Q: What surface does the binder cover on its target, a serine/threonine protein phosphatase?

A: It covers a patch near the C-terminus, where a short helix and neighboring loops mix aromatic, aliphatic and charged side chains. All structures and outcomes here are computed predictions, untested by experiment.

Q: The target sequence is: MAGIVKHLGDTHLGHKKVFKPRGFDTQEAHDAAVIDSIFQGLKSRDVLELAGDICFIGAEGFIRLMREGAKRNIDEFKRRPVPDDWRPNFIIRVAQGNHDSFKMLLSLYMDGWISSFGAMYERDTPVGRVLTTHVPYQLDRWAYNIHGHLHENIREEREYLNCSWEQFKRPVTLAELLYTNLGIVL

The starting minibinder is: SREAQIRFTEDILAALRAGEDVKEALPKKISSQLDDPAYYKGLKKLAIAIVREDREEAIRVAEEILAELR

Modelled complex:
């Protein structure tokens, strides 16, 4: 059974200040909520396609937060420790944001936590070719651009589909993003 | 028209308050209302709340839209 691609931008894990405007009392509460939304939203073989600016506390910090989330969200780990070699049963890939260090992303890739990273992802869909980036890009070869970076701000152009945390507070599908165009398909 | 925008938004708000699923209703009769950028942005925020399944936020957003229209 093929998995579903879900999108989430600007997780900002470990960011010292973003928790306040996002309505959390602490950085720890923010990070836990973001991580819990991932475990609650992704099934086996699904693809989490992160739209950049994912983590401010390095690869080790990202892994720690994910392992803590596994402990909270996976019933098996309520009875035993998370194994050192455990990895999620869904795929993670990253469209690099302007705050994502190359060193962090390479470390996550080499340690098997993400399947790839790069400037963009493309896929063919029934509504045309879709581009995933961190920042919104010029559309001359794609029907839609899924992006982060703008947080709560909404572009008027229907081709741009903002998946920053502030928008949906969870990973979302292309179908869910397209619904917010109010039934209009390009 | 502004009157059509108010009526449509009131119908959506009433359905939300009644606990009804507005997911299919929201995109139906909006083509003429999308010529107004401010209203379109308001409806997009409402659609986002519906995708999040956050009924209280959807109600709040619909009320904000109506406050701006009236």
């Amino acid at each position: 059974m093929a998995g579903i691609v879900k999108h989430l931008g600007d997780t900002h894990l470990g960011h010292k200040k973003v928790f306040k405007p996002r309505g959390f009392d602490t950085q720890e509460a923010h990070d836990a909520a973001v991580i819990d939304s991932i475990f609650q939203g992704l099934k086996s073989r699904d693809v989490l396609e992160l739209a950049g600016d994912i983590c401010f506390i390095g690869a080790e910090g990202f892994i720690r937060l994910m392992r803590e989330g596994a402990k909270r969200n996976i019933d098996e780990f309520k009875r035993r420790p998370v194994p050192d070699d455990w990895r999620p049963n869904f795929i993670i890939r990253v469209a690099q944001g302007n705050h994502d260090s190359f060193k962090m992303l390479l470390s996550l890739y080499m340690d098997g936590w993400i399947s790839s990273f790069g400037a963009m992802y493309e896929r063919d869909t029934p509504v045309g070719r879709v581009l995933t980036t961190h920042v919104p890009y010029q559309l001359d070869r794609w029907a839609y651009n899924i992006h982060g970076h703008l947080h709560e701000n909404i572009r008027e152009e229907r081709e741009y589909l903002n998946c920053s945390w502030e928008q949906f507070k969870r990973p979302v599908t292309l179908a869910e993003l397209l619904y917010t165009n109010l039934g209009i398909v390009l | 028209s502004r009157e059509a925008q108010i009526r449509f938004t009131e119908d959506i708000l009433a359905a939300l308050r009644a606990g009804e699923d507005v997911k299919e209703a929201l995109p139906k009769k909006i083509s003429s209302q999308l010529d107004d950028p401010a209203y379109y942005k308001g409806l997009k925020k409402l659609a986002i709340a519906i995708v999040r399944e956050d009924r209280e936020e959807a109600i709040r957003v619909a009320e904000e839209i109506l406050a701006e229209l009236r």

How do they meet?

A: The binder's second helix lies against target Tyr179 and Leu182. Its third helix runs past target Ile154, Thr180 and Phe168. Each mutant is compared with the reference, the best design up to that point.

Q: What does the binder swap P27L do?

A: It is predicted to impair binding. Pro27, in the second helix, rests against target Tyr179 and Leu182, while leucine reaches only Tyr179. The compact proline ring probably fits this spot better.

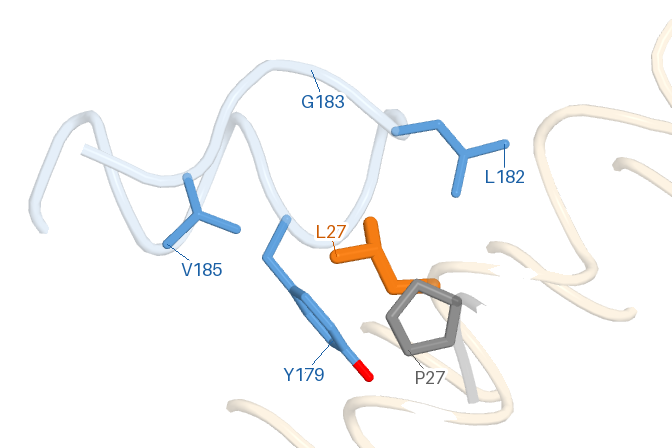
P27L beside target Tyr179 and Leu182, with the old side chain gray, the new one orange and target residues blue. Throughout, dashed lines are the polar contacts of just the one model drawn; the text counts only contacts that most of the models share.

Q: What about R52E, in the third helix?

A: This swap is predicted to be severely damaging. Arg52 lies against target Phe168 and Lys169, so reversing its charge might seem a good match for the lysine. Yet the mutant has no reliable modelled placement, leaving the cause unclear.

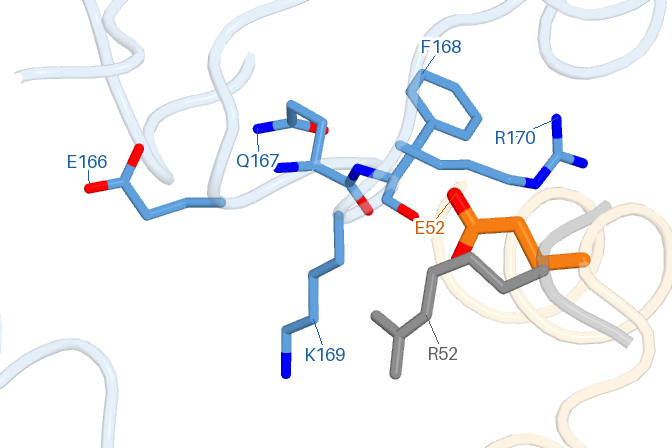
R52E laid onto the earlier design's pose, near target Phe168, Lys169 and Arg170.

Q: How does K23V fare?

A: The mutant is predicted to bind more weakly. Lys23, in the second helix, leans on target Tyr179 and hydrogen-bonds to it through the binder backbone. Valine does the same, so the contacts do not explain the loss.

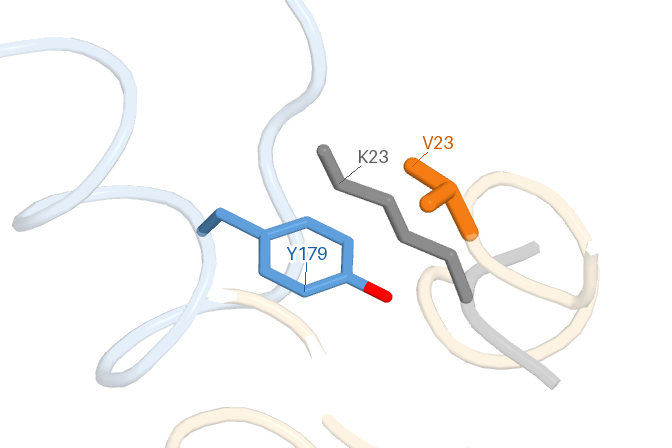
K23V next to target Tyr179.

Q: And I48W, in the third helix?

A: It is computed to be highly unfavorable. Ile48 nestles among target Gln167, Phe168 and Thr180, whereas tryptophan yields no dependable bound arrangement. The indole is probably too large for that space.

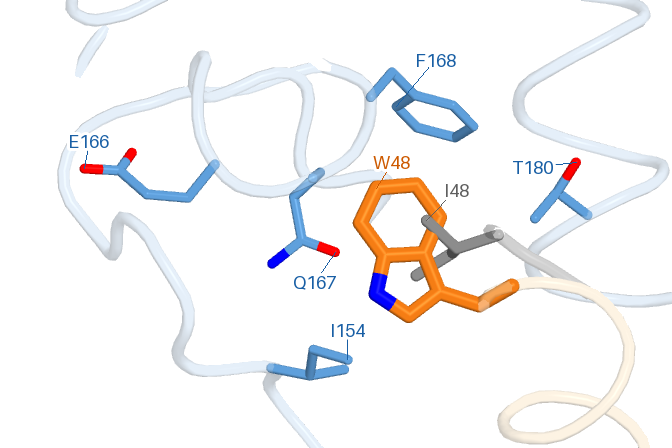
I48W with target Gln167, Phe168 and Thr180.

Q: What happens with Y40W, in the same helix?

A: It is predicted to boost binding greatly. Tyr40 touches target Arg158 and Leu182. Tryptophan keeps Arg158, trades Leu182 for Ile154 and Asn181, and hydrogen-bonds to the Asn181 backbone. The indole seems to suit this site by pairing a broad nonpolar face with an NH donor.

Other contacts shift too: binder Pro27 leaves target Leu182 for Gly183 and Val185, and binder Ile30 reaches Gly183. This mutant becomes the reference.

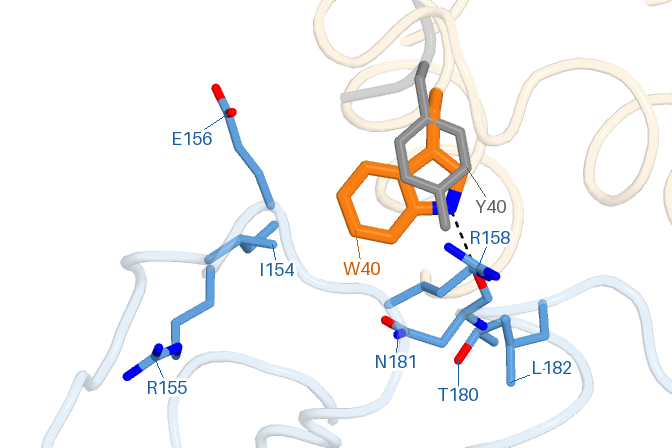
Y40W among target Ile154, Arg158, Asn181 and Leu182.

Q: What comes of I30V, in the second helix?

A: A large loss of binding is predicted. Ile30 spans target Leu182 and Gly183, but valine, one carbon smaller, touches only Leu182. Binder Pro27 also slips from Gly183 and Val185 back to Leu182. Isoleucine's particular shape may help seat this helix.

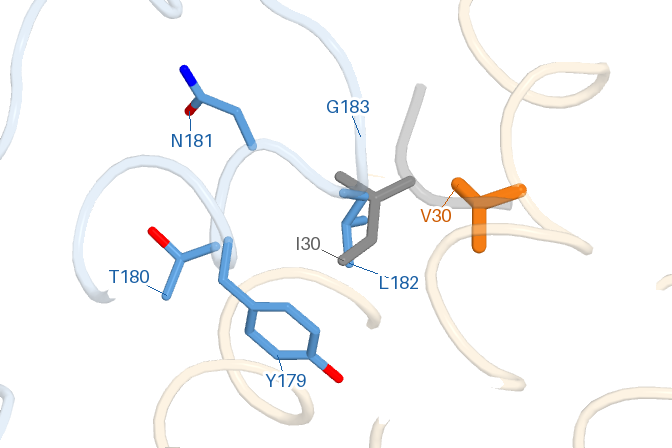
I30V beside target Leu182 and Gly183.

Q: How about L34F, in the loop after that helix?

A: The swap is predicted to diminish binding sharply. Leu34 sits against target Arg158 and Leu182. Phenylalanine spreads along Thr180 through Gly183, and its backbone hydrogen-bonds to Arg158. However, binder Lys23 stops leaning on Tyr179, and Pro27 loses Gly183 and Val185. The ring appears to gain its contacts by displacing the second helix.

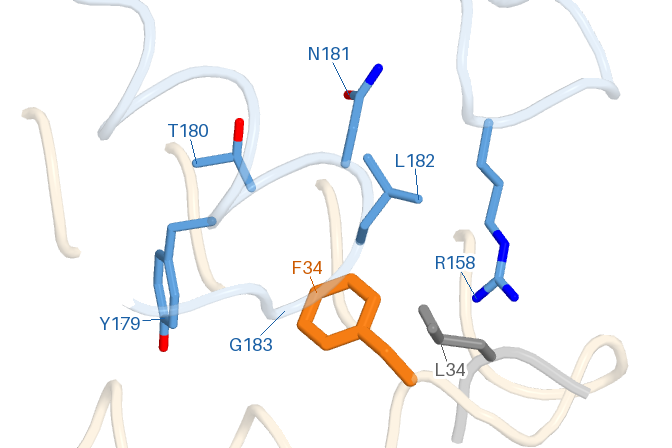
L34F near target Arg158 and Leu182, with the old binder laid onto the new pose.

Q: What does K44R do in the third helix?

A: It is predicted to be advantageous. Lys44 lies against target Ile154 and Asn181 and hydrogen-bonds to the latter. Arginine keeps the Ile154 contact and that bond, and also bonds to Gln167. Its branched, donor-rich tip plausibly bridges these amides better than lysine's amine can. The swap joins Y40W in the reference.

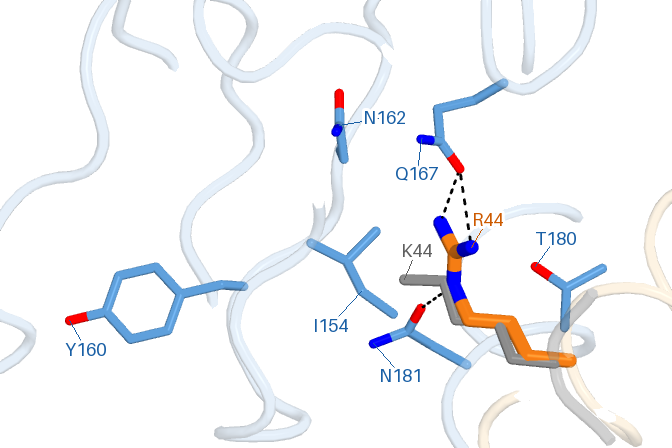
K44R with target Ile154, Gln167 and Asn181.

Q: And R44Y at that position?

A: It is predicted to impair binding severely. Arg44 links target Gln167 and Asn181, while the tyrosine mutant finds no convincing placement. A rigid ring probably cannot follow the path of a flexible chain to these polar partners.

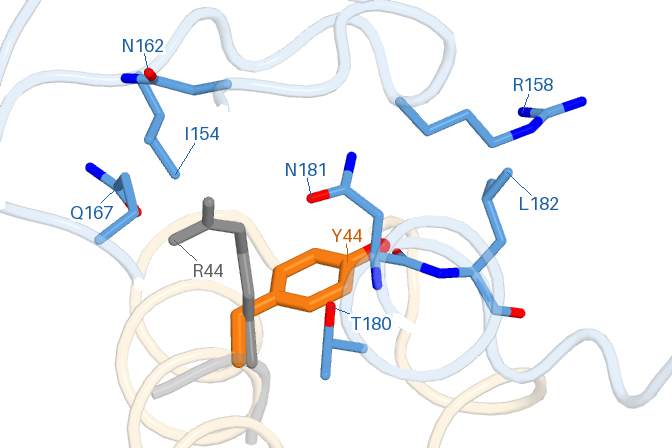
R44Y laid onto the earlier design's pose, near target Ile154, Gln167 and Asn181.

Q: What about A47L, a turn farther along?

A: This mutant is predicted to bind far more weakly. Leucine touches target Tyr179 and Thr180 just as Ala47 does, but binder Lys23 loses its hold on Tyr179 and Pro27 leaves Gly183. The added bulk seems to wedge apart closely fitting surfaces.

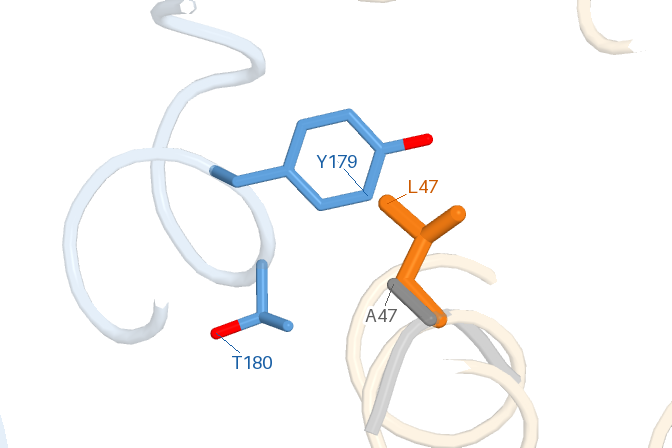
A47L against target Tyr179 and Thr180.

Q: How does R52H compare with the reference?

A: It is computed to be unfavorable. Arg52 here hydrogen-bonds to the backbone of target Phe168 and lies against Phe168 and Lys169. Histidine keeps the Phe168 interactions and exchanges the like-charged Lys169 for contact and a hydrogen bond with Arg170. Nothing in that trade clearly accounts for the decline.

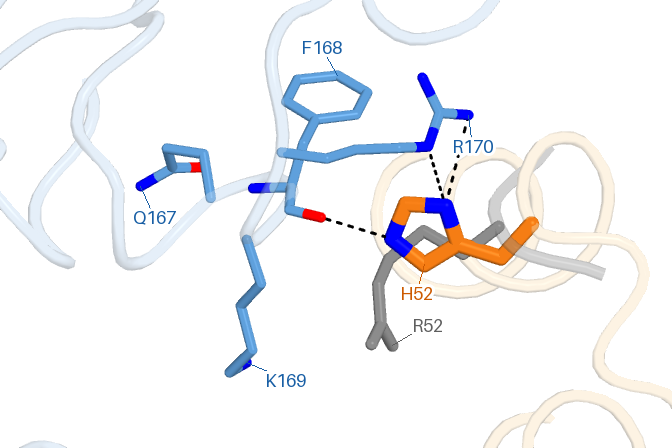
R52H beside target Phe168, Lys169 and Arg170.

Q: What happens with A47E?

A: The swap is predicted to be very damaging. Ala47 fits against target Tyr179 and Thr180, and with glutamate no trustworthy complex emerges. As with leucine, size is a likely problem, perhaps worsened by burying a charge.

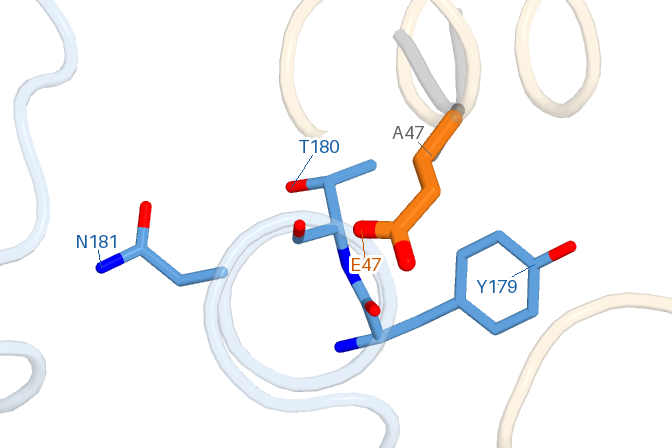
A47E laid onto the earlier design's pose, by target Tyr179 and Thr180.

Q: And K23R?

A: It is predicted to be tolerated, with essentially no change. Arginine preserves the contact and backbone hydrogen bond that Lys23 makes with target Tyr179. Since valine preserves them too yet fares worse, a long or positively charged side chain may be preferred. The reference keeps lysine.

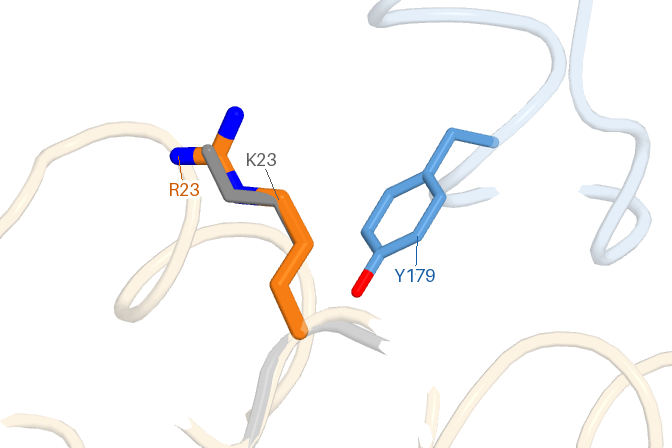
K23R next to target Tyr179.

Q: What is the effect of I30W?

A: Binding is predicted to diminish steeply. Tryptophan retains the contacts of Ile30 with target Leu182 and Gly183 and adds Thr180, but binder Pro27 loses Gly183 and Ala47 loses Tyr179. Taken with valine, this suggests a site that needs a closely matched size.

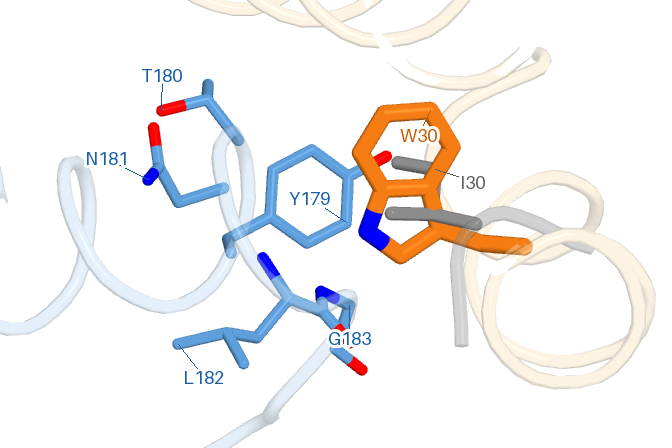
I30W among target Thr180, Leu182 and Gly183.

Q: How does R52S fare?

A: It is computed to be roughly neutral. Serine gives up the contacts of Arg52 with target Phe168 and Lys169 and hydrogen-bonds to Arg170, while binder Val51 loses its backbone bond to Arg170. Arginine thus seems dispensable, although why serine does better than histidine or glutamate is unresolved. The reference stays as it is.

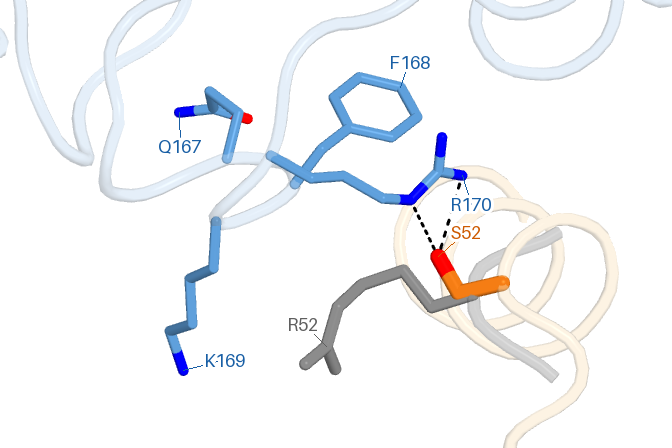
R52S near target Phe168, Lys169 and Arg170.

Q: What about its neighbor, with V51I?

A: Much weaker binding is predicted. Val51 fits against target Phe168, Tyr179 and Thr180, with its backbone bonded to Arg170. Isoleucine touches Phe168 and Glu176 but loses the rest, and binder Lys23 comes away from Tyr179. Even one extra carbon appears to overfill this site.

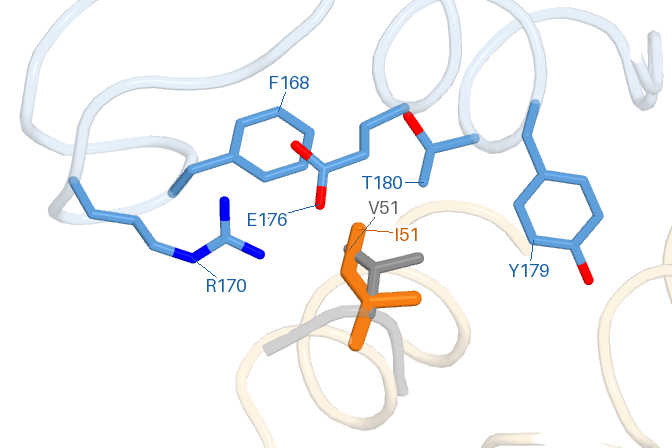
V51I with target Phe168, Arg170, Glu176, Tyr179 and Thr180.

Q: What does L34F do now that the reference carries Arg44?

A: It is again predicted to be damaging, though less severely. Where Leu34 meets target Arg158 and Leu182, phenylalanine once more extends along Thr180 through Gly183 and makes a backbone bond to Arg158. Binder Lys23 loses Tyr179 and Pro27 loses Gly183, so the ring still seems to unseat the second helix.

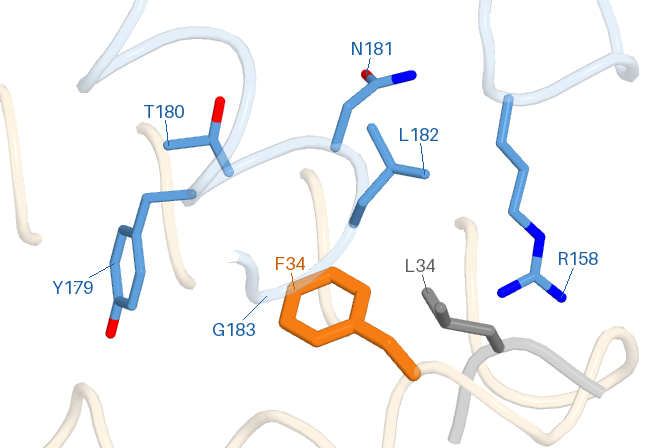
L34F by target Arg158 and Thr180 through Gly183, with the old binder laid onto the new pose.

Q: And R44F?

A: This swap is computed to be strongly unfavorable, and the mutant has no credible docked position. Phenylalanine's side chain cannot replace the hydrogen bonds from Arg44 to target Gln167 and Asn181. Tyrosine's similar result suggests that an aromatic ring is a poor fit here, with or without a hydroxyl.

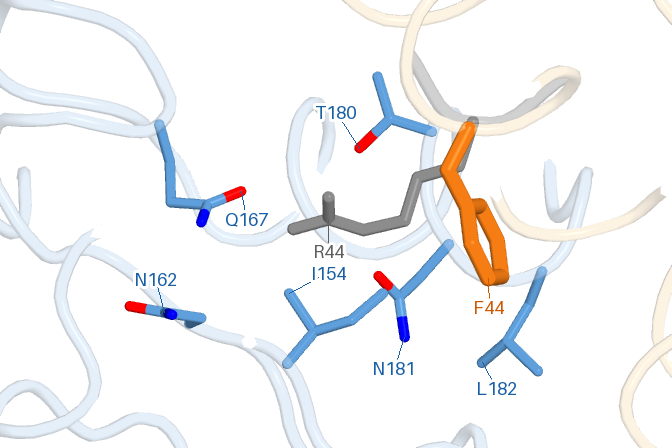
R44F laid onto the earlier design's pose, near target Ile154, Gln167 and Asn181.

Q: Which design comes out best overall?

A: The one carrying Y40W and K44R, which is predicted to bind much more tightly than the starting design, with a confidently modelled interface.

Its sequence is: SREAQIRFTEDILAALRAGEDVKEALPKKISSQLDDPAYWKGLRKLAIAIVREDREEAIRVAEEILAELR

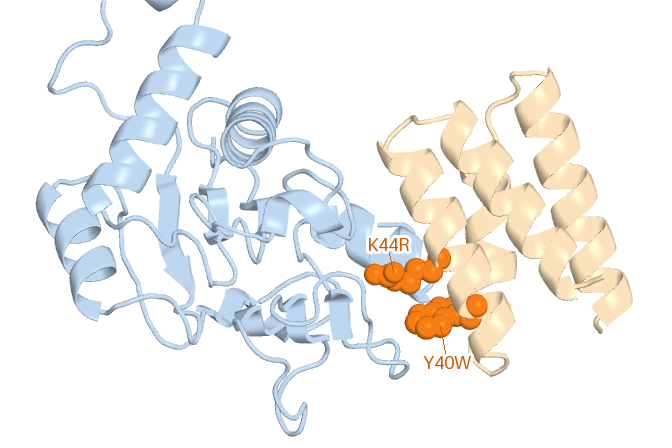
The whole final complex, with the target pale blue, the binder pale orange and the side chains that differ from the start as orange spheres.

Q: So what does this target want from a binder?

A: The predictions favor nonpolar contact with target Ile154 combined with hydrogen-bond donors. Binder Trp40 supplies both, bonding to the Asn181 backbone, while Arg44 bridges Gln167 and Asn181. Between them, binder Lys41 forms a modelled salt bridge with target Glu156, though no swap tests it.

Along target Phe168, Tyr179 and Thr180, the predictions favor small to medium nonpolar side chains: binder Ala47, Ile48 and Val51. Around target Leu182 and Gly183, they favor binder Pro27, Ile30 and Leu34. Position 23 accepts lysine or arginine, and position 52 arginine or serine.

They disfavor extra bulk at binder positions 27, 30, 34, 47, 48 and 51, valine at 23 or 30, aromatic rings at 44, glutamate at 47 or 52, and histidine at 52. A larger side chain is favored where it reaches a new partner while leaving the binder seated on target Tyr179 and Gly183.